Designing a minibinder against a MOSC domain-containing protein

The target is a MOSC domain-containing protein from a Myxococcales bacterium.

Target sequence: MTSVDRASPSFAALEEAWSAQDGARTGAIELLVARLGGGDHRCLTEAELCPERGLIGDRWERGEQPSLGRQITLMDVRVAQLVCAGKEMHLSGDNLLVDLDLSEVALPVGSDLRVGSVCLRVTQEPHRGCKIFAARFGLDALKWVNWRAHRPRRLRGVNCQVITGGTVEIGDCLRR

Starting binder: GKFPKITAEELREFQEKMDGRAFRKFLRELPELAKKRKLTREEAREFRRKKMRQFFEKFRQLNKKKEEKR

All structures here are computed, and their implications for binding are estimates that no experiment has tested.

Round 1. Would passing over glutamate in place of Ala8, in the binder's first helix, mean missing a better binder? Prediction: yes, it binds better. The starting design has no reliable docked position, whereas this variant settles with Glu8 against the target's Arg42. An acidic side chain plausibly suits that positively charged neighbor. This design becomes the incumbent.

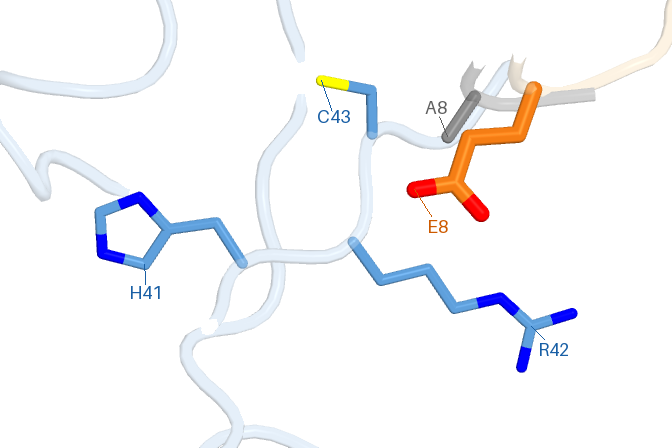
Glutamate in place of Ala8 near the target's His41, Arg42 and Cys43, with the old side chain gray, the new one orange and target residues blue. Here and below, any dashes link polar atoms that lie close in one sampled model; a bond that most other predictions lack is treated as absent in the text.

Round 2. Does glycine in place of Phe26, in the second helix, raise, lower or preserve binding? Prediction: it lowers it sharply. Phe26 has no consistent contact with the target, yet the variant fails to dock convincingly. Glycine may loosen the helix or remove packing within the binder. The incumbent stays.

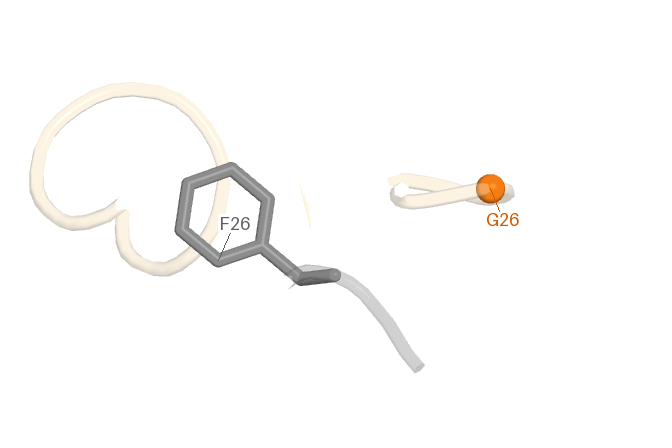
Glycine in place of Phe26, overlaid on the earlier pose, with no target residue close enough to draw.

Round 3. What do tryptophan in place of Arg48 and lysine in place of Arg49, both in the third helix, do to affinity? Prediction: they lower it greatly. In the incumbent, Arg48 rests on the target's Gly171 and Cys173, while Arg49 forms a salt bridge with Glu169. The variant has no dependable pose. Tryptophan removes a charge and lysine shortens the reach of another, so either could be responsible. Neither is kept.

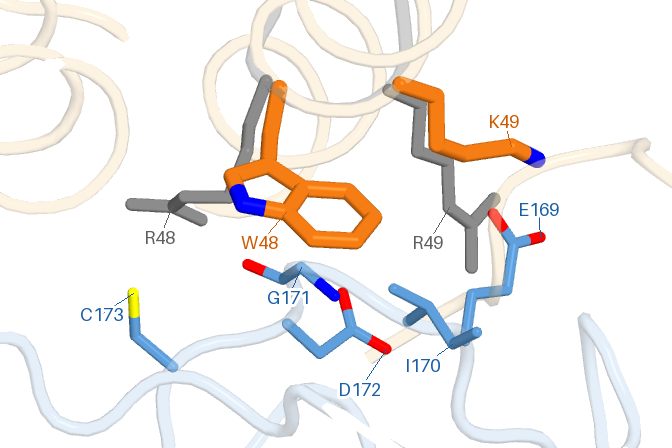
Tryptophan at 48 and lysine at 49, overlaid on the earlier pose beside target residues Glu169 through Cys173.

Round 4. Suppose we skip phenylalanine in place of Leu11, lysine in place of Arg28 and histidine in place of Arg41, one in each helix. Would we miss a better binder? Prediction: yes, the trio binds better. Phe11 retains leucine's contacts with the target's Leu44, Thr45 and Ile170, though not Cys43. Lys28, like the arginine before it, lies against the target's Thr26 and near the positive Arg78. The binder's Arg41 pressed against the target's Arg175, whereas histidine rests on Val115 and Gly116. Relief of that repulsion may help, but the substitutions share the credit and all enter the incumbent.

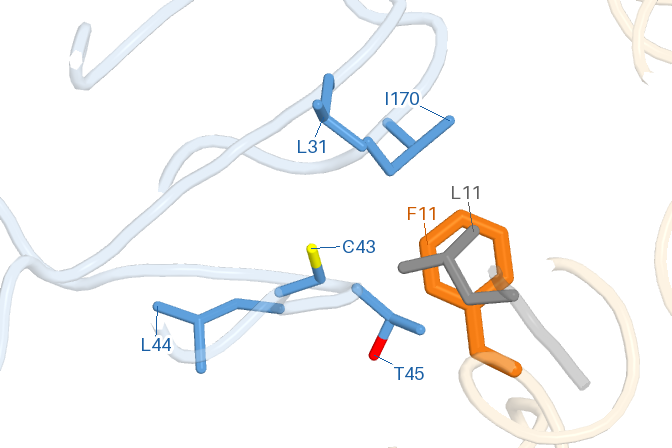
Phenylalanine in place of Leu11, with the target's Leu31, Cys43, Leu44, Thr45 and Ile170.

Round 5. Is binding raised, lowered or preserved by arginine in place of Gln15, in the first helix, with glutamine in place of Lys25, in the second? Prediction: it is lowered. Gln15 grazes the target's Leu31 and Cys43; arginine leans more fully on Leu31. Position 25 stays off the interface. Elsewhere, the binder's Lys5 loses its salt bridge to the target's Glu46, its Phe3 replaces Ile6 against the target's Thr45, and its Glu16 approaches the like-charged Glu88. These shifts may outweigh the added packing, and the pair is set aside.

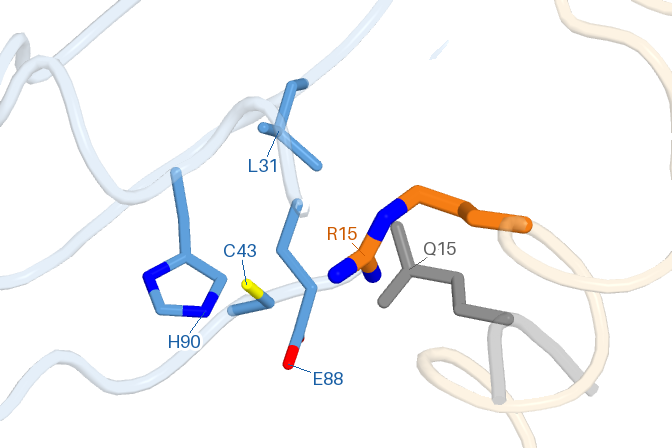
Arginine in place of Gln15, with the target's Leu31, Cys43, Glu88 and His90.

Round 6. What happens to affinity with arginine in place of Gln15 and proline in place of Arg53, in the third helix? Prediction: it falls. Arg15 now adds a salt bridge and a backbone hydrogen bond to the target's Glu30, and the binder's Arg12 pairs with Glu88. However, the binder's Lys5 again leaves Glu46, and its Leu27 leaves Ile170. Position 53 makes no lasting target contact either way, but proline could distort its helix. The incumbent holds.

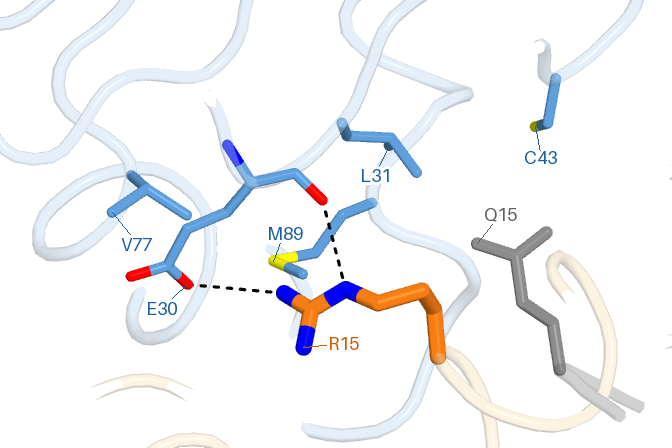
Arginine in place of Gln15, with the target's Glu30, Leu31, Cys43, Val77 and Met89.

Round 7. Would leaving out leucine in place of Lys5, in the binder's opening loop, cost us a better binder? Prediction: no, binding declines. Lys5 forms salt bridges with the target's Glu46 and Glu169, while leucine only brushes Thr45. The binder's Arg48 also stops packing against Asp172. This lone substitution suggests that the acidic patch favors a positive partner, so Lys5 stays.

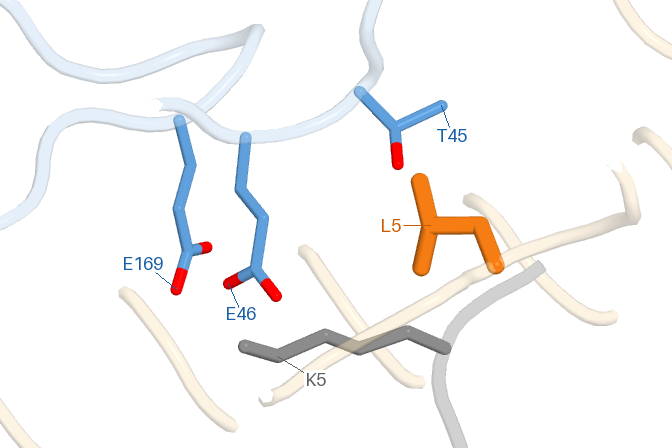
Leucine in place of Lys5, with the target's Thr45, Glu46 and Glu169.

Round 8. Do isoleucine in place of Glu8 and tyrosine in place of Phe23, in the second helix, raise, lower or preserve binding? Prediction: they lower it steeply. The incumbent's Glu8 bridges to the target's Arg42 and rests on Leu44, while its Phe23 just reaches Ile170. No credible pose survives. Losing the charge pair is a likely cause, although tyrosine's added hydroxyl may contribute. Both are discarded.

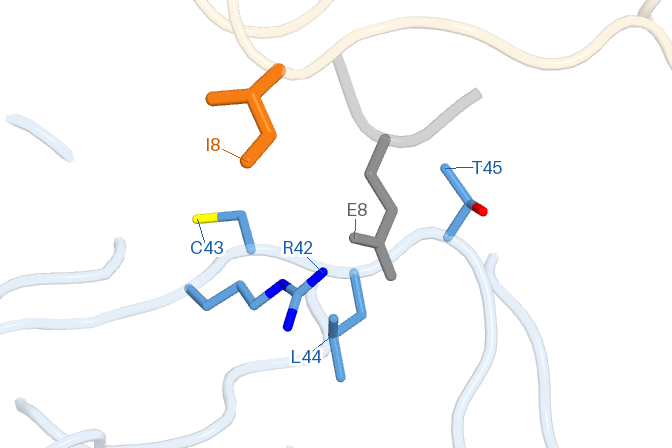
Isoleucine in place of Glu8, overlaid on the earlier pose beside the target's Arg42, Cys43, Leu44 and Thr45.

Round 9. How does affinity respond to leucine in place of both Glu8 and Arg49? Prediction: it drops far below the incumbent's. These residues form salt bridges with the target's Arg42 and Glu169, respectively. Leucine can make neither, and the variant finds no reliable placement. Charge pairing probably matters here, though the two losses cannot be weighed separately. Both charged residues stay.

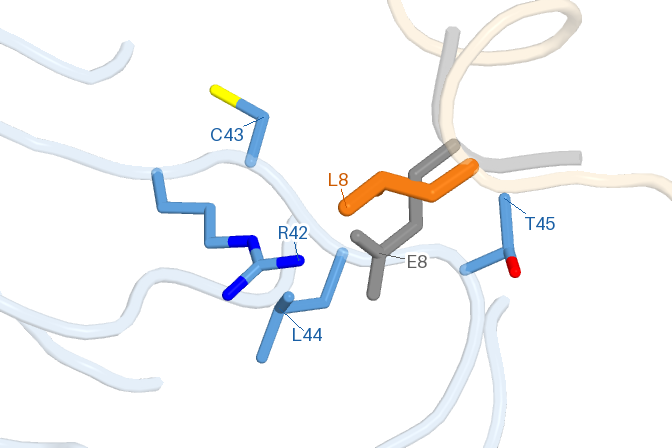
Leucine in place of Glu8, overlaid on the earlier pose beside target residues Arg42 through Thr45.

Round 10. If we drop serine in place of Leu27, in the second helix, together with histidine in place of Arg48, do we miss a better binder? Prediction: no, binding is much weaker. Leu27 lies against the target's Glu30 and Ile170. Arg48 bridges to Glu169 and Asp172 and hydrogen-bonds to the backbone of Ile170 and Gly171. Small, polar serine and short, mostly neutral histidine seem poor stand-ins, and the docking becomes uncertain. The incumbent remains.

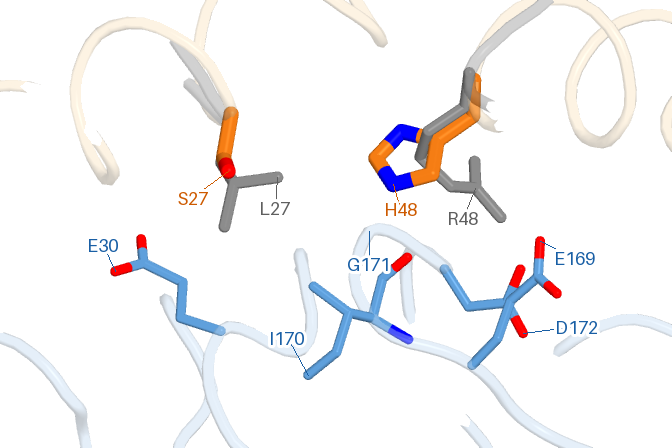
Histidine at 48 and serine at 27, overlaid on the earlier pose with the target's Glu30 and Glu169 through Asp172.

Round 11. Do leucine in place of Arg24 and methionine in place of Leu27, both in the second helix, strengthen, weaken or preserve binding? Prediction: they weaken it. Met27 keeps leucine's contacts with the target's Glu30 and Ile170. Leu24 still touches the target's Gln81 but cannot donate arginine's hydrogen bond, and the binder's Arg48 loses its bridge to Glu169. Those polar losses may explain the decline. Neither substitution advances.

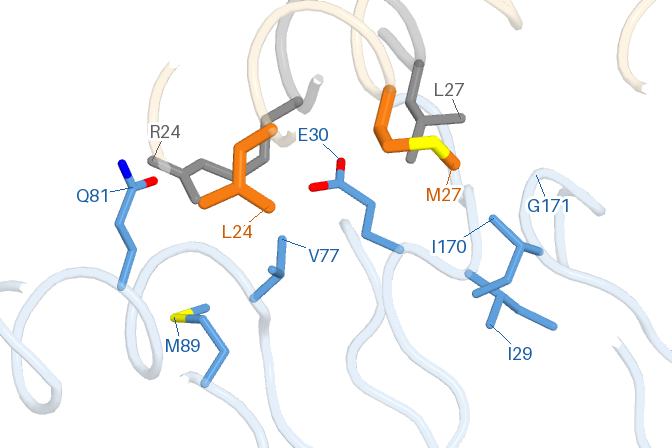
Methionine at 27 and leucine at 24, with target residues including Glu30, Gln81 and Ile170.

Round 12. What do methionine in place of Phe23 and tyrosine in place of Lys28 do to affinity? Prediction: they lower it. Tyr28 keeps contact with the target's Thr26 and removes the like charge near Arg78, but Met23 loses phenylalanine's light touch on Ile170. The binder's Ile6, Phe11 and Arg24 also lose packing against the target's Thr45, Leu44 and Gln81, respectively. Easing one repulsion apparently cannot offset the looser fit, and the incumbent stands.

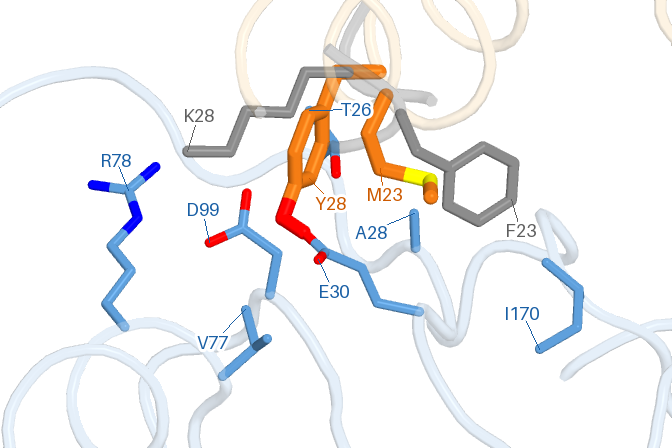
Tyrosine at 28 and methionine at 23, with target residues including Thr26, Arg78 and Ile170.

Round 13. Would rejecting tyrosine in place of both Phe11 and Arg24 mean overlooking a better binder? Prediction: no, binding declines markedly. Tyr11 retains the target's Leu44 and Thr45 but loses Ile170, perhaps because its hydroxyl suits that nonpolar neighbor poorly. Tyr24 trades the hydrogen bond to Gln81 for packing on Glu30, which the binder's Leu27 no longer touches. Either tyrosine could be at fault, and neither is kept.

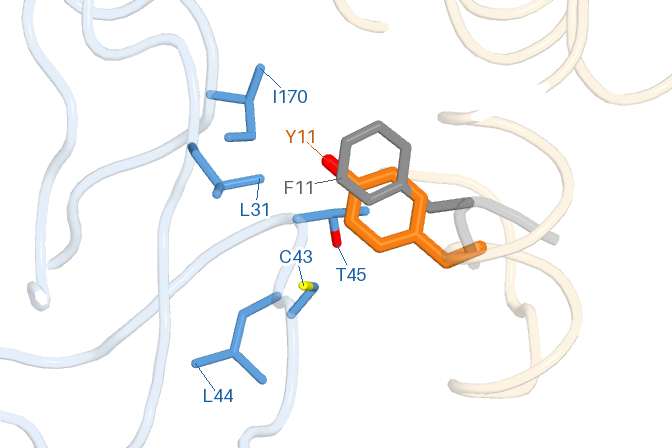
Tyrosine in place of Phe11, with the target's Leu31, Cys43, Leu44, Thr45 and Ile170.

Round 14. Do leucine in place of Lys5 and serine in place of Arg48 raise, lower or preserve binding? Prediction: they lower it drastically. Both original residues pair with target acids, and without them no trustworthy pose emerges. Leu5 alone still docked in round 7, which implicates Ser48 in the further loss. Serine probably lacks the reach and charge to engage the target from Glu169 to Asp172. The incumbent is unchanged.

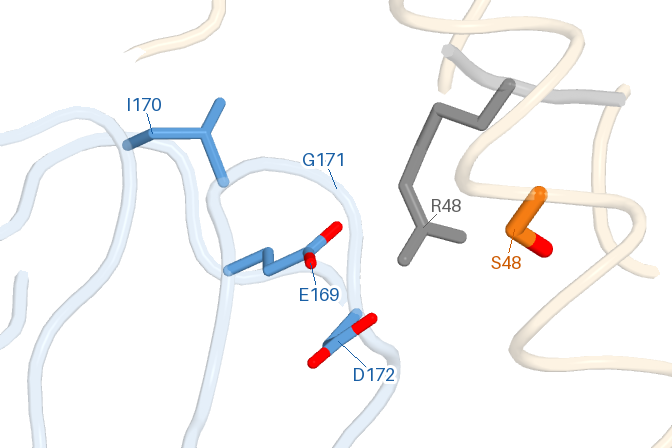
Serine in place of Arg48, with the target's Glu169, Ile170, Gly171 and Asp172.

Round 15. What do lysine in place of Gly1, at the binder's tip, and asparagine in place of Pro31, in the second helix, do to affinity? Prediction: they raise it greatly. Position 1 has no stable target contact before or after. Pro31 rests on the target's Thr26 and Cys173; asparagine keeps Cys173 and hydrogen-bonds to the backbone of Gly171. The binder's Phe23 settles onto Ile170 and its Arg24 onto Glu30, while some other packing lapses. The new bond and a more regular helix are plausible causes, though Lys1 cannot be excluded. Both join the incumbent.

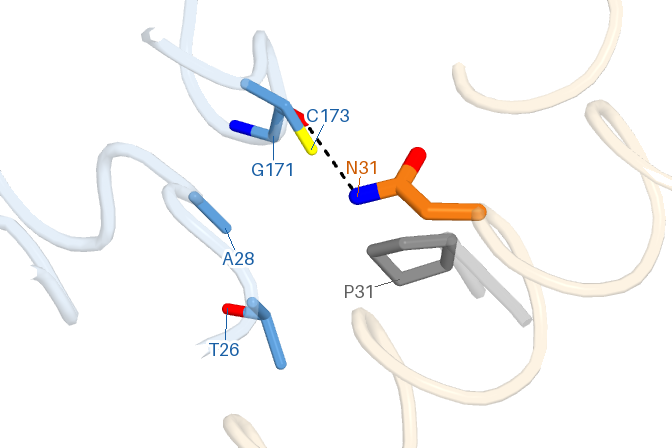
Asparagine in place of Pro31, with the target's Thr26, Ala28, Gly171 and Cys173.

Round 16. Would we miss a better binder by dropping leucine in place of Ile6, in the opening loop, with arginine in place of Gln15? Prediction: yes, the pair binds better. Leu6, like isoleucine, only skims the target's Thr45. Arg15 exchanges glutamine's faint contacts for a hydrogen bond to the backbone of Glu30. The binder's Arg12 and Arg24 gain salt bridges to the target's Glu88 and Asp99, although its Arg45 loses one to Glu169. Given rounds 5 and 6, the value of Arg15 seems to depend on its surroundings. Both substitutions are kept.

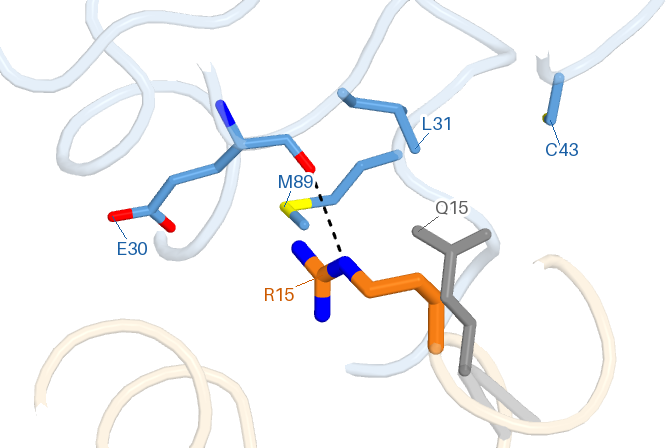
Arginine in place of Gln15, with the target's Glu30, Leu31, Cys43 and Met89.

The round 16 design is the best overall, with a confidently modeled interface and far better predicted binding than the start. It carries the substitutions from rounds 1, 4, 15 and 16.

Final binder: KKFPKLTEEEFREFREKMDGRAFRKFLKELNELAKKRKLTHEEAREFRRKKMRQFFEKFRQLNKKKEEKR

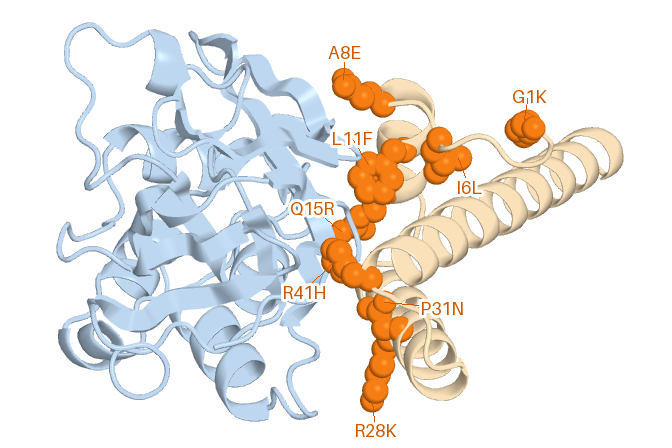
The final complex, with the target pale blue, the binder pale orange and side chains that differ from the start shown as orange spheres.

The predictions favor a binder that matches this target's charges. Binder Glu8 answers the target's Arg42, and Lys5 answers Glu46. Binder arginines at 45, 48 and 49 engage the target's Glu169 and Asp172, while those at 12 and 24 reach Glu88, Glu30 and Asp99. Nonpolar binder residues Phe11, Phe23 and Leu27 cover the target's Ile170 and Gly171. Hydrogen-bond donors at binder positions 15 and 31 meet exposed target backbone, and His41 avoids placing a full positive charge beside the target's Arg175.

The models disfavor stripping charge from binder positions 5, 8, 24, 48 or 49, putting tyrosine at 11 or 23, and placing glycine or proline within helices, even away from the interface. Most of these changes came paired with others, so the clearest single-residue lessons are to keep Lys5, Glu8 and Phe26.